# Minibinder mutants against an alkyl transferase

The target is an alkyl transferase from Bilateria, possibly a single domain of it.

Target sequence: MSWIRERELSLVERLTANILKAGPMPKHVAFIMDGNRRYAQKTHVERQEGHSQGFEKLAETLRWCLNLGIHEVTVYAFSIENFKRSKEEVDGLMELARQKFSRLLTEQENLEKHGVCIRVLGDLTLLPEDLQQVIAKAVVSTRAHNKCFLNVCFAYTSRHEIANAVKEMAWGVEQGLIKSSDVSEVLLSECLYSSNSPNPDLLIRTSGEVRLSDFLLWQTSYSCLVFQSVLWPEYSFWNLCEAVLQYQLSHQSLQELPPSLHRYDHIFLT

Starting binder sequence: MEEKAAKTARKIDRREKVSKADWKILAEYFSRTGDTPNAALAKLEAEAATDEGAVLINAVASPSTLRRVEQRAEAKRRRQ

Predicted complex (target, then binder):
């Protein structure tokens, strides 16, 4: 099972991709991959199979993103709140993660071909130590790649991330390394797990929920937010194209504003 | 130990070569401070590294972790 599904686009898909790429493309897309449990229920399979098919869809979606020229993708793979699920489900998700990160070690040719760097963002001390070691191996094996980035939010919530950043700044103030007046939006942003990535241009959530569920709350202030009703395992290339088109329409609208009205610099500020 | 770890953190920040010995220093530091994910990562880097070292293109540890190592070394110096 590959992290990037190699499948050629059909003629119609290629034509559509070329048309979209003629307009502005999001550089960084974030996904809340929701609906795996509902999909399992709908199709009468175990929850674990729903999560496994959700991973299959991620691999397929990453290939679609690469075909569209999208070079940075962030995914919400496991929330800290997911520890509240049954022990059986949590253990199953941990085992799935072990399998998928271990699989990366056997796929070096494909990852090198696309120049993909894997990052894992979250409080990884919350994970079993053997999973921490497998994740470290996956990160190290791809650290030299710099053409494309896959950021996996695992044991993550935005509020936990922000609280951690605040604790770091508070410690610095207590130690006399910074003044309380040095605390700023810029400093907080530098303390986030995601500080090496630009903010997402487009955030997509599947499964019909219209909320962010504690995902990238700080980073998505100016992101185009797209909420789609399709369950994640049923996500299609056309669903992705629709989301990209919504981004382009929002982006194009800003570019159509007249320069003088855009800023009001000359008339209203004098 | 804290000063040696901070020196290595500065090497990563400055895009300097990071040697096998440097990685071993970081691995010990992270183990002693309970940062088990970064300890595991530093051990793997030490196994792969050469005595001469190599420049990292992407940070292995998060920038906030590297900053924390440097800040703790500075705090210790100021208390002396």
């Amino acid at each position: 099972m590959s992290w990037i599904r190699e499948r050629e686009l059909s003629l119609v898909e290629r034509l559509t991709a070329n048309i979209l790429k003629a307009g502005p493309m999001p550089k960084h897309v974030a996904f809340i991959m929701d609906g795996n449990r509902r999909y399992a229920q709908k199709t009468h399979v175990e929850r674990q199979e729903g999560h496994s098919q959700g991973f299959e869809k991620l691999a397929e979606t990453l290939r679609w993103c690469l075909n569209l020229g999208i070079h940075e993708v962030t995914v919400y793979a496991f929330s800290i709140e997911n520890f509240k699920r049954s022990k059986e489900e949590v253990d199953g998700l941990m085992e799935l993660a072990r399998q998928k990160f271990s699989r990366l070690l056997t796929e070096q040719e494909n990852l090198e071909k696309h120049g993909v760097c894997i990052r894992v963002l979250g409080d990884l001390t919350l994970l079993p130590e053997d999973l921490q070691q497998v994740i470290a191996k996956a990160v190290v094996s791809t650290r030299a790649h710099n053409k494309c980035f896959l950021n996996v939010c695992f044991a993550y919530t935005s509020r936990h991330e922000i609280a951690n950043a605040v604790k770091e700044m508070a410690w610095g103030v207590e130690q006399g390394l910074i003044k309380s007046s040095d605390v700023s939006e810029v400093l907080l942003s530098e303390c986030l797990y995601s500080s090496n990535s630009p903010n997402p241009d487009l955030l997509i959530r599947t499964s019909g929920e219209v909320r962010l569920s504690d995902f990238l709350l700080w980073q998505t202030s100016y992101s185009c937010l797209v909420f789609q009703s399709v369950l994640w395992p049923e996500y299609s290339f056309w669903n992705l194209c629709e989301a990209v088109l919504q981004y382009q329409l929002s982006h194009q609208s800003l570019q159509e504003l007249p320069p003088s009205l855009h800023r009001y610099d000359h008339i209203f500020l004098t | 130990m804290e000063e040696k770890a901070a020196k290595t953190a500065r090497k990563i920040d400055r895009r300097e070569k990071v040697s096998k010995a440097d990685w071993k220093i970081l691995a010990e530091y992270f183990s002693r401070t309970g940062d088990t994910p970064n300890a595991a990562l530093a051990k793997l880097e030490a196994e792969a590294a050469t005595d001469e070292g190599a420049v990292l293109i992407n940070a292995v540890a998060s920038p906030s972790t590297l900053r924390r190592v440097e800040q703790r070394a500075e705090a210790k110096r100021r208390r002396q």

All structures and outcomes here are computed predictions, and none has been tested by experiment.

## 1. L56→Y and P63→T

Q: How does the starting binder, our first template, respond to L56→Y together with P63→T?

A: The mutant is inferior by the score, so the template stays. In the template, loop residue L56 only grazes target R143, while P63 in helix 4 rests against target N196. The mutant cannot be placed on the target with confidence, and neither mutation can be blamed separately.

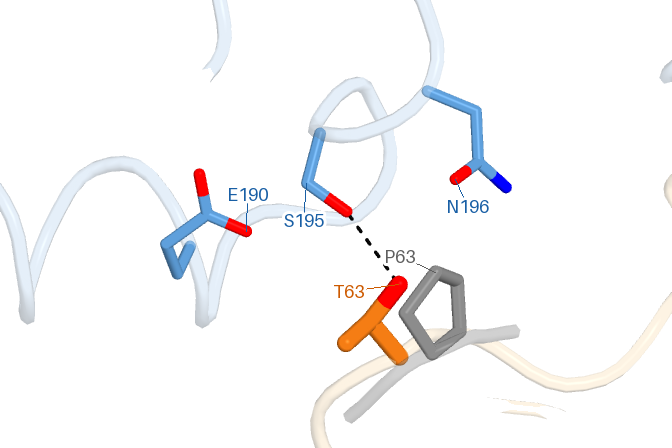
Binder P63→T is shown with target E190, S195 and N196, with the old side chain gray, the new one orange and the target's residues blue. Here and below, any dashes link polar atoms that lie close in one sampled model; the text follows the consensus of the predictions, so the two can differ.

## 2. E45→V

Q: What does E45→V do in the binder's helix 3?

A: By the score, it is inferior to the template. E45 lies against target V140 and R143 and forms a salt bridge with the arginine. Valine is shorter and uncharged, so it cannot keep that bridge, which may be why no reliable complex is predicted.

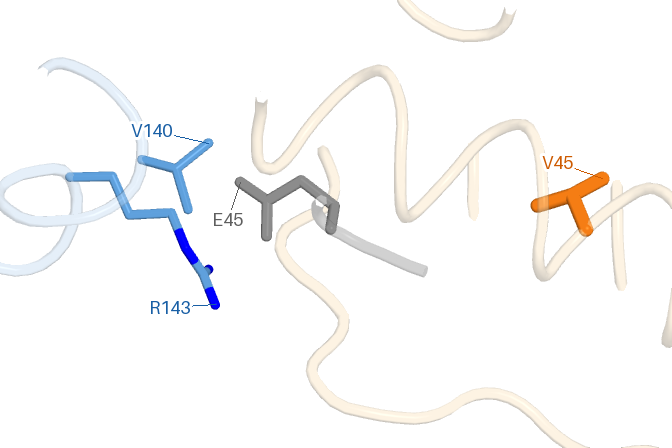
Binder E45→V is laid onto the template's pose beside target V140 and R143.

## 3. E45→M

Q: How does a longer side chain, E45→M, compare with the template?

A: This mutant is also inferior by the score. Its placement is uncertain, although methionine has roughly the reach of glutamate. That suggests length is not enough, and that the negative charge facing target R143 matters.

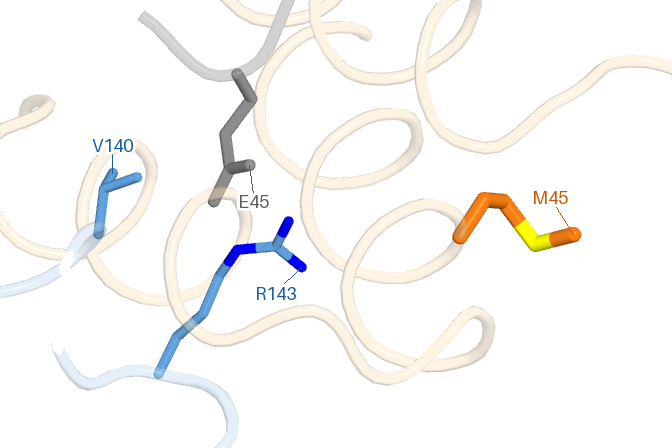
Binder E45→M is overlaid on the template's pose with target V140 and R143.

## 4. P63→L

Q: What happens with P63→L alone?

A: The score ranks it inferior, and the template is kept. Proline contacts target loop residue N196, whereas the leucine mutant has no dependable pose. Proline's compact, rigid ring may help position this part of helix 4, but the contacts do not establish a cause.

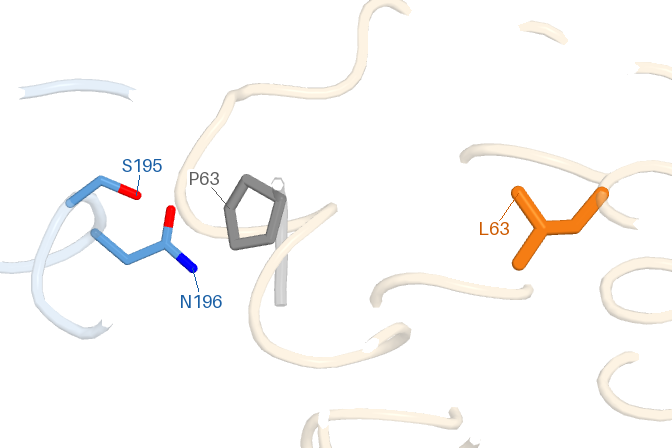
Binder P63→L is laid onto the template's pose near target S195 and N196.

## 5. L41→G and E45→N

Q: How do L41→G and E45→N fare as a pair?

A: They give a mutant that is inferior by the score. In the template, L41 touches target A136, and E45 pairs with target R143 on the same helix. Glycine removes a nonpolar side chain and tends to loosen helices, while asparagine removes the charge. Either could account for the lack of a well-defined complex.

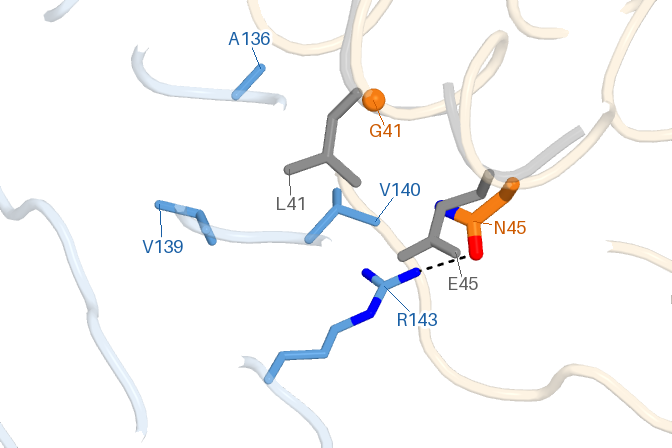
Binder L41→G and E45→N appear with target A136, V139, V140 and R143.

## 6. T36→N

Q: What comes of exchanging one small polar residue for another, T36→N?

A: The result is inferior by the score. T36 hydrogen-bonds to target Q132, and with asparagine the binder's position becomes unclear. Asparagine can form hydrogen bonds too, so the site may depend on the particular reach and direction of threonine's hydroxyl.

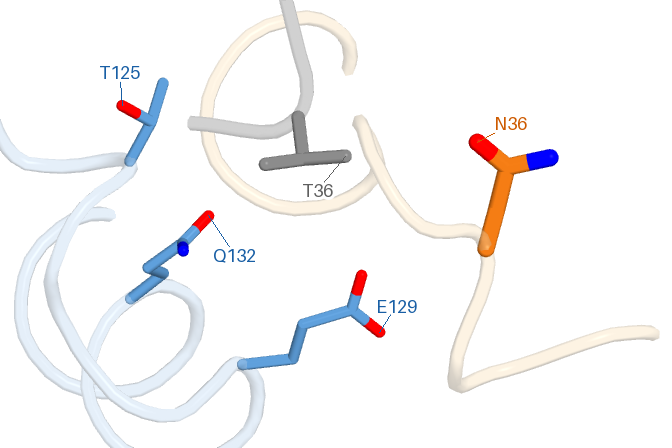
Binder T36→N is overlaid on the template's pose with target T125, E129 and Q132.

## 7. A40→K

Q: How does A40→K affect the design?

A: It is inferior by the score, leaving the starting sequence as the template. A40 makes only glancing contact with target Q133 and A136. The mutant yields no trustworthy pose, perhaps because a long, charged lysine has too little room this close to the target helix.

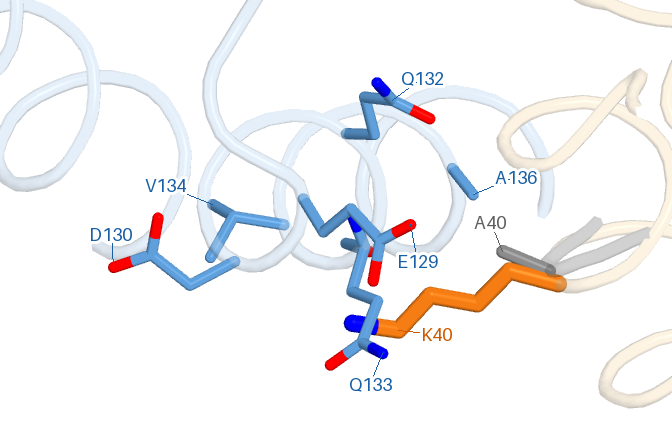
Binder A40→K is laid onto the template's pose among target E129, D130, Q132, Q133, V134 and A136.

## 8. L44→F

Q: What is the effect of L44→F, one turn further along helix 3?

A: The mutant is far superior by the score and becomes the template. Leucine contacts target A136 and K137. Phenylalanine keeps both and extends to target Q133 and V140, spanning successive turns of the helix.

Elsewhere, binder K43 gains a hydrogen bond to target Q133, and binder V60 comes against target R143. The small side chain of target A136 probably leaves a shallow hollow that a broad aromatic ring fills better, helping neighboring binder residues settle.

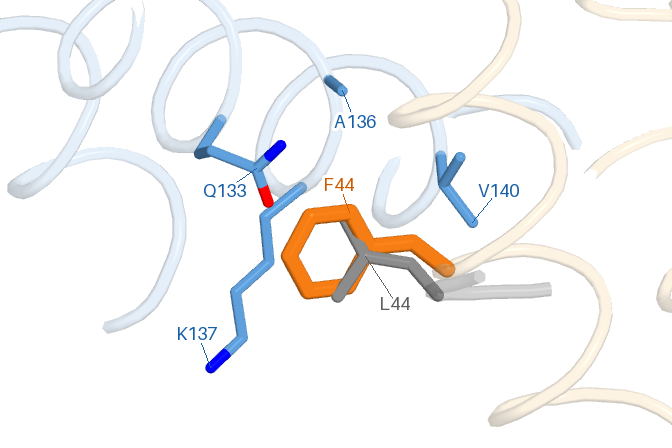
Binder L44→F is shown with target Q133, A136, K137 and V140.

## 9. E74→R and R78→M

Q: With F44 in place, what do E74→R and R78→M do in helix 4?

A: Together they are far inferior by the score, and neither is kept. Both original residues lean on target L177, and R78 also hydrogen-bonds to the backbone of target G176. Methionine's side chain cannot donate that bond, and arginine reverses the charge at binder position 74. The mutant has no reliable placement, and the two effects cannot be separated.

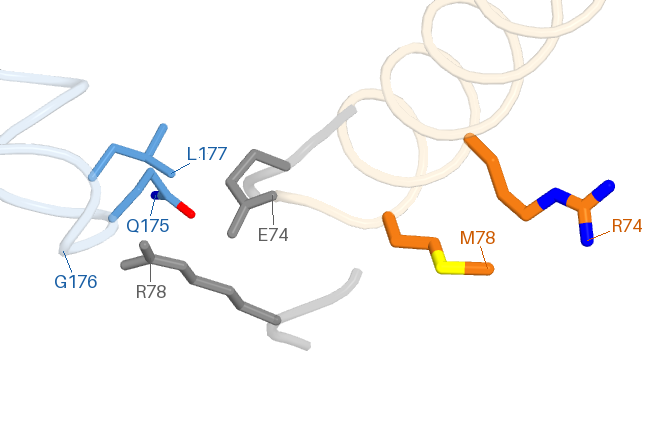
Binder E74→R and R78→M are overlaid on the template's pose with target Q175, G176 and L177.

## 10. P63→K

Q: Where does P63→K rank against the template?

A: It ranks far inferior by the score and is set aside. Proline sits against target N196, while the lysine mutant's pose is too uncertain to read. As with threonine and leucine, losing proline's rigidity may be costly in this sequence context.

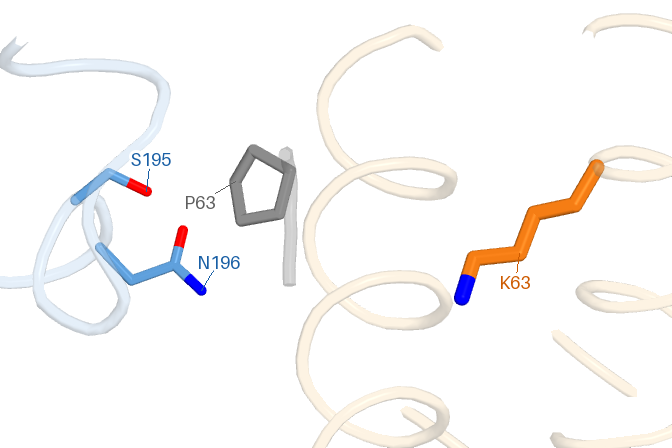
Binder P63→K is laid onto the template's pose beside target S195 and N196.

## 11. V60→T and P63→K

Q: What if P63→K is combined with V60→T?

A: The pair is superior by the score, and both mutations enter the template. In the binder's loop, V60 contacts target R143, whereas T60 also reaches target V139 and V140. K63 only brushes target E190, S195 and N196.

Since P63→K alone is far inferior on the same template, V60→T makes the difference, though it is not tested without lysine. Threonine resembles valine in shape but has a hydroxyl, which may suit a partly exposed loop. Proline at binder position 63 is evidently replaceable in some contexts.

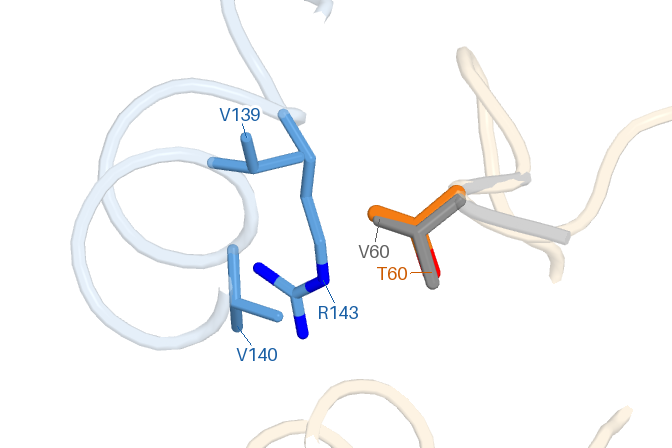
Binder V60→T is shown with target V139, V140 and R143.

## 12. K43→E and E45→G

Q: How does this template respond to K43→E with E45→G?

A: By the score, the mutant is far inferior. The mutations replace the lysine that hydrogen-bonds to target Q133 and the glutamate that pairs with target R143, and no clear complex emerges. This fits the other E45 replacements, although the charge reversal at binder position 43 may also contribute.

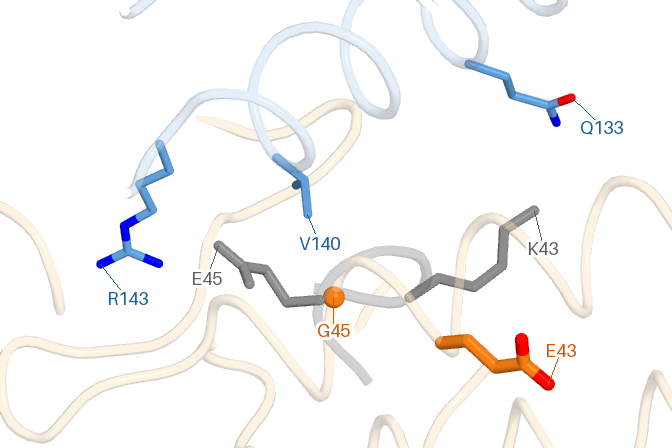
Binder K43→E and E45→G appear with target Q133, V140 and R143.

## 13. S64→G

Q: What follows from S64→G in helix 4?

A: The mutant is superior by the score and takes over as the template. Serine lies against target C191, whereas glycine forms a backbone-to-backbone hydrogen bond with target E190. Binder K63 gains a backbone hydrogen bond to target S195, and binder R67 gains contact with target L187, while binder A75 loses contact with target Q175. Removing the side chain plausibly lets the two backbones approach more closely.

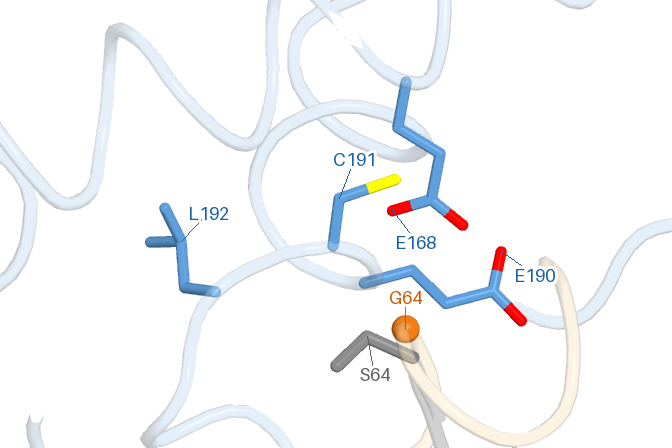
Binder S64→G is shown with target E168, E190, C191 and L192.

## 14. R67→V

Q: How does R67→V fare?

A: It is inferior by the score, so arginine stays. R67 rests against target L187, but valine makes no consistent contact with the target, and binder T60 loses touch with target V139. Although nonpolar, valine appears too short to reach the leucine.

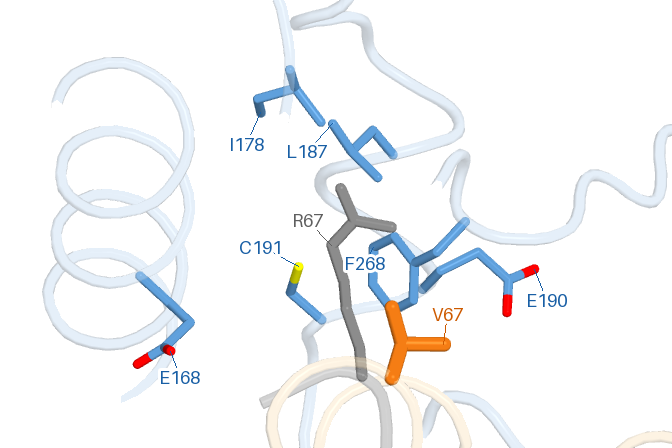
Binder R67→V is shown with target E168, I178, L187, E190, C191 and F268.

## 15. R78→W

Q: What does R78→W do near the binder's C-terminus?

A: The score places it as inferior to the template. Arginine hydrogen-bonds to the backbone of target G176 and lies along target L177, while tryptophan holds no lasting contact. This target loop seems to suit a flexible hydrogen-bond donor better than a bulky ring, consistent with the mutant containing R78→M.

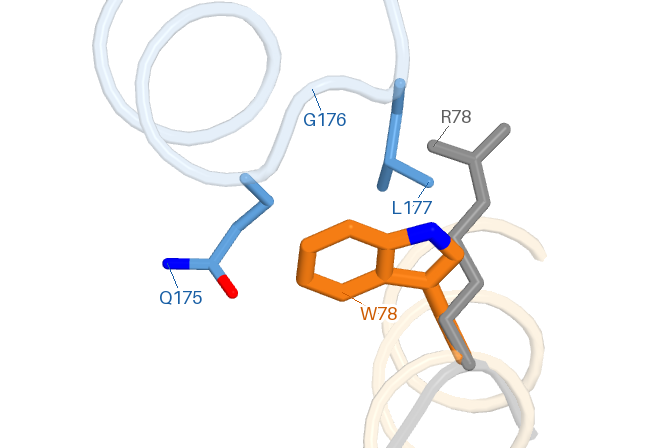
Binder R78→W appears with target Q175, G176 and L177.

## 16. R67→Y

Q: How does R67→Y compare with the template?

A: It is far inferior by the score and is not kept. Tyrosine preserves the contact with target L187, but distant contacts disappear: binder K43 loses its hydrogen bond to target Q133, binder I57 parts from target N146, and binder R78 from target L177.

The rigid ring may shift the whole binder. Both tyrosine and valine also remove a positive charge near target E190, which forms a salt bridge with R67 in the starting design.

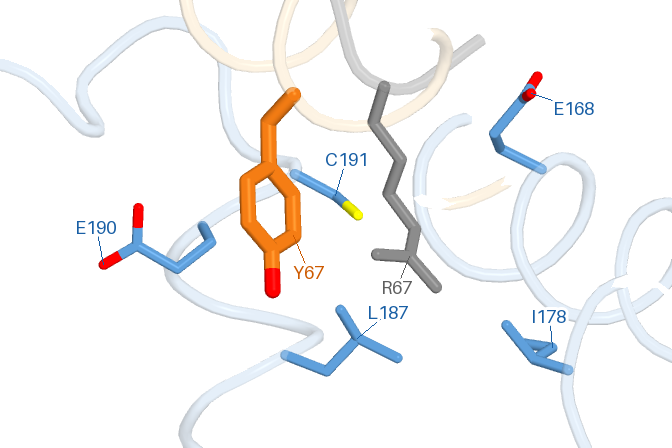
Binder R67→Y is shown with target E168, I178, L187, E190 and C191.

## The best design

The best design is mutant 13, which carries L44→F, V60→T, P63→K and S64→G. It is far superior to the start by the score, and its interface is predicted with confidence.

Final sequence: MEEKAAKTARKIDRREKVSKADWKILAEYFSRTGDTPNAALAKFEAEAATDEGAVLINATASKGTLRRVEQRAEAKRRRQ

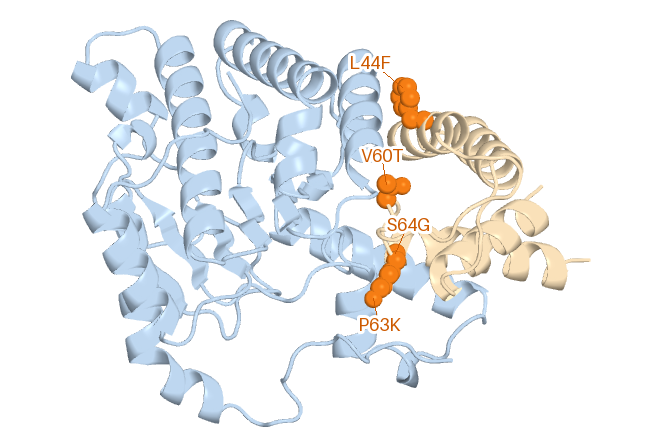
The whole final complex shows the target in pale blue and the binder in pale orange, with side chains that differ from the start as orange spheres.

## What this target wants from a binder

Along the target helix from Q132 to R143, the predictions favor a nonpolar center with polar partners around it. Binder F44 supplies a broad aromatic face, supported by P37, L41 and a small residue at position 40. Binder T36 and K43 hydrogen-bond to target Q132 and Q133, and binder E45 offers a negative charge to target R143.

In the binder's loop, they favor threonine at position 60 when lysine occupies 63. Binder N58 hydrogen-bonds to the backbone of target R143 and H145, though no mutant tests its importance.

In helix 4, they favor glycine at 64 for a backbone bond to target E190, and long, flexible arginines at 67 and 78. The first reaches target L187, and the second target G176 and L177.

The predictions argue against uncharged residues at binder position 45, lysine at 40, asparagine at 36, valine at 67, and replacing P63 on its own. Aromatic bulk is favored at 44, but the rings tried at 67 and 78 are best avoided.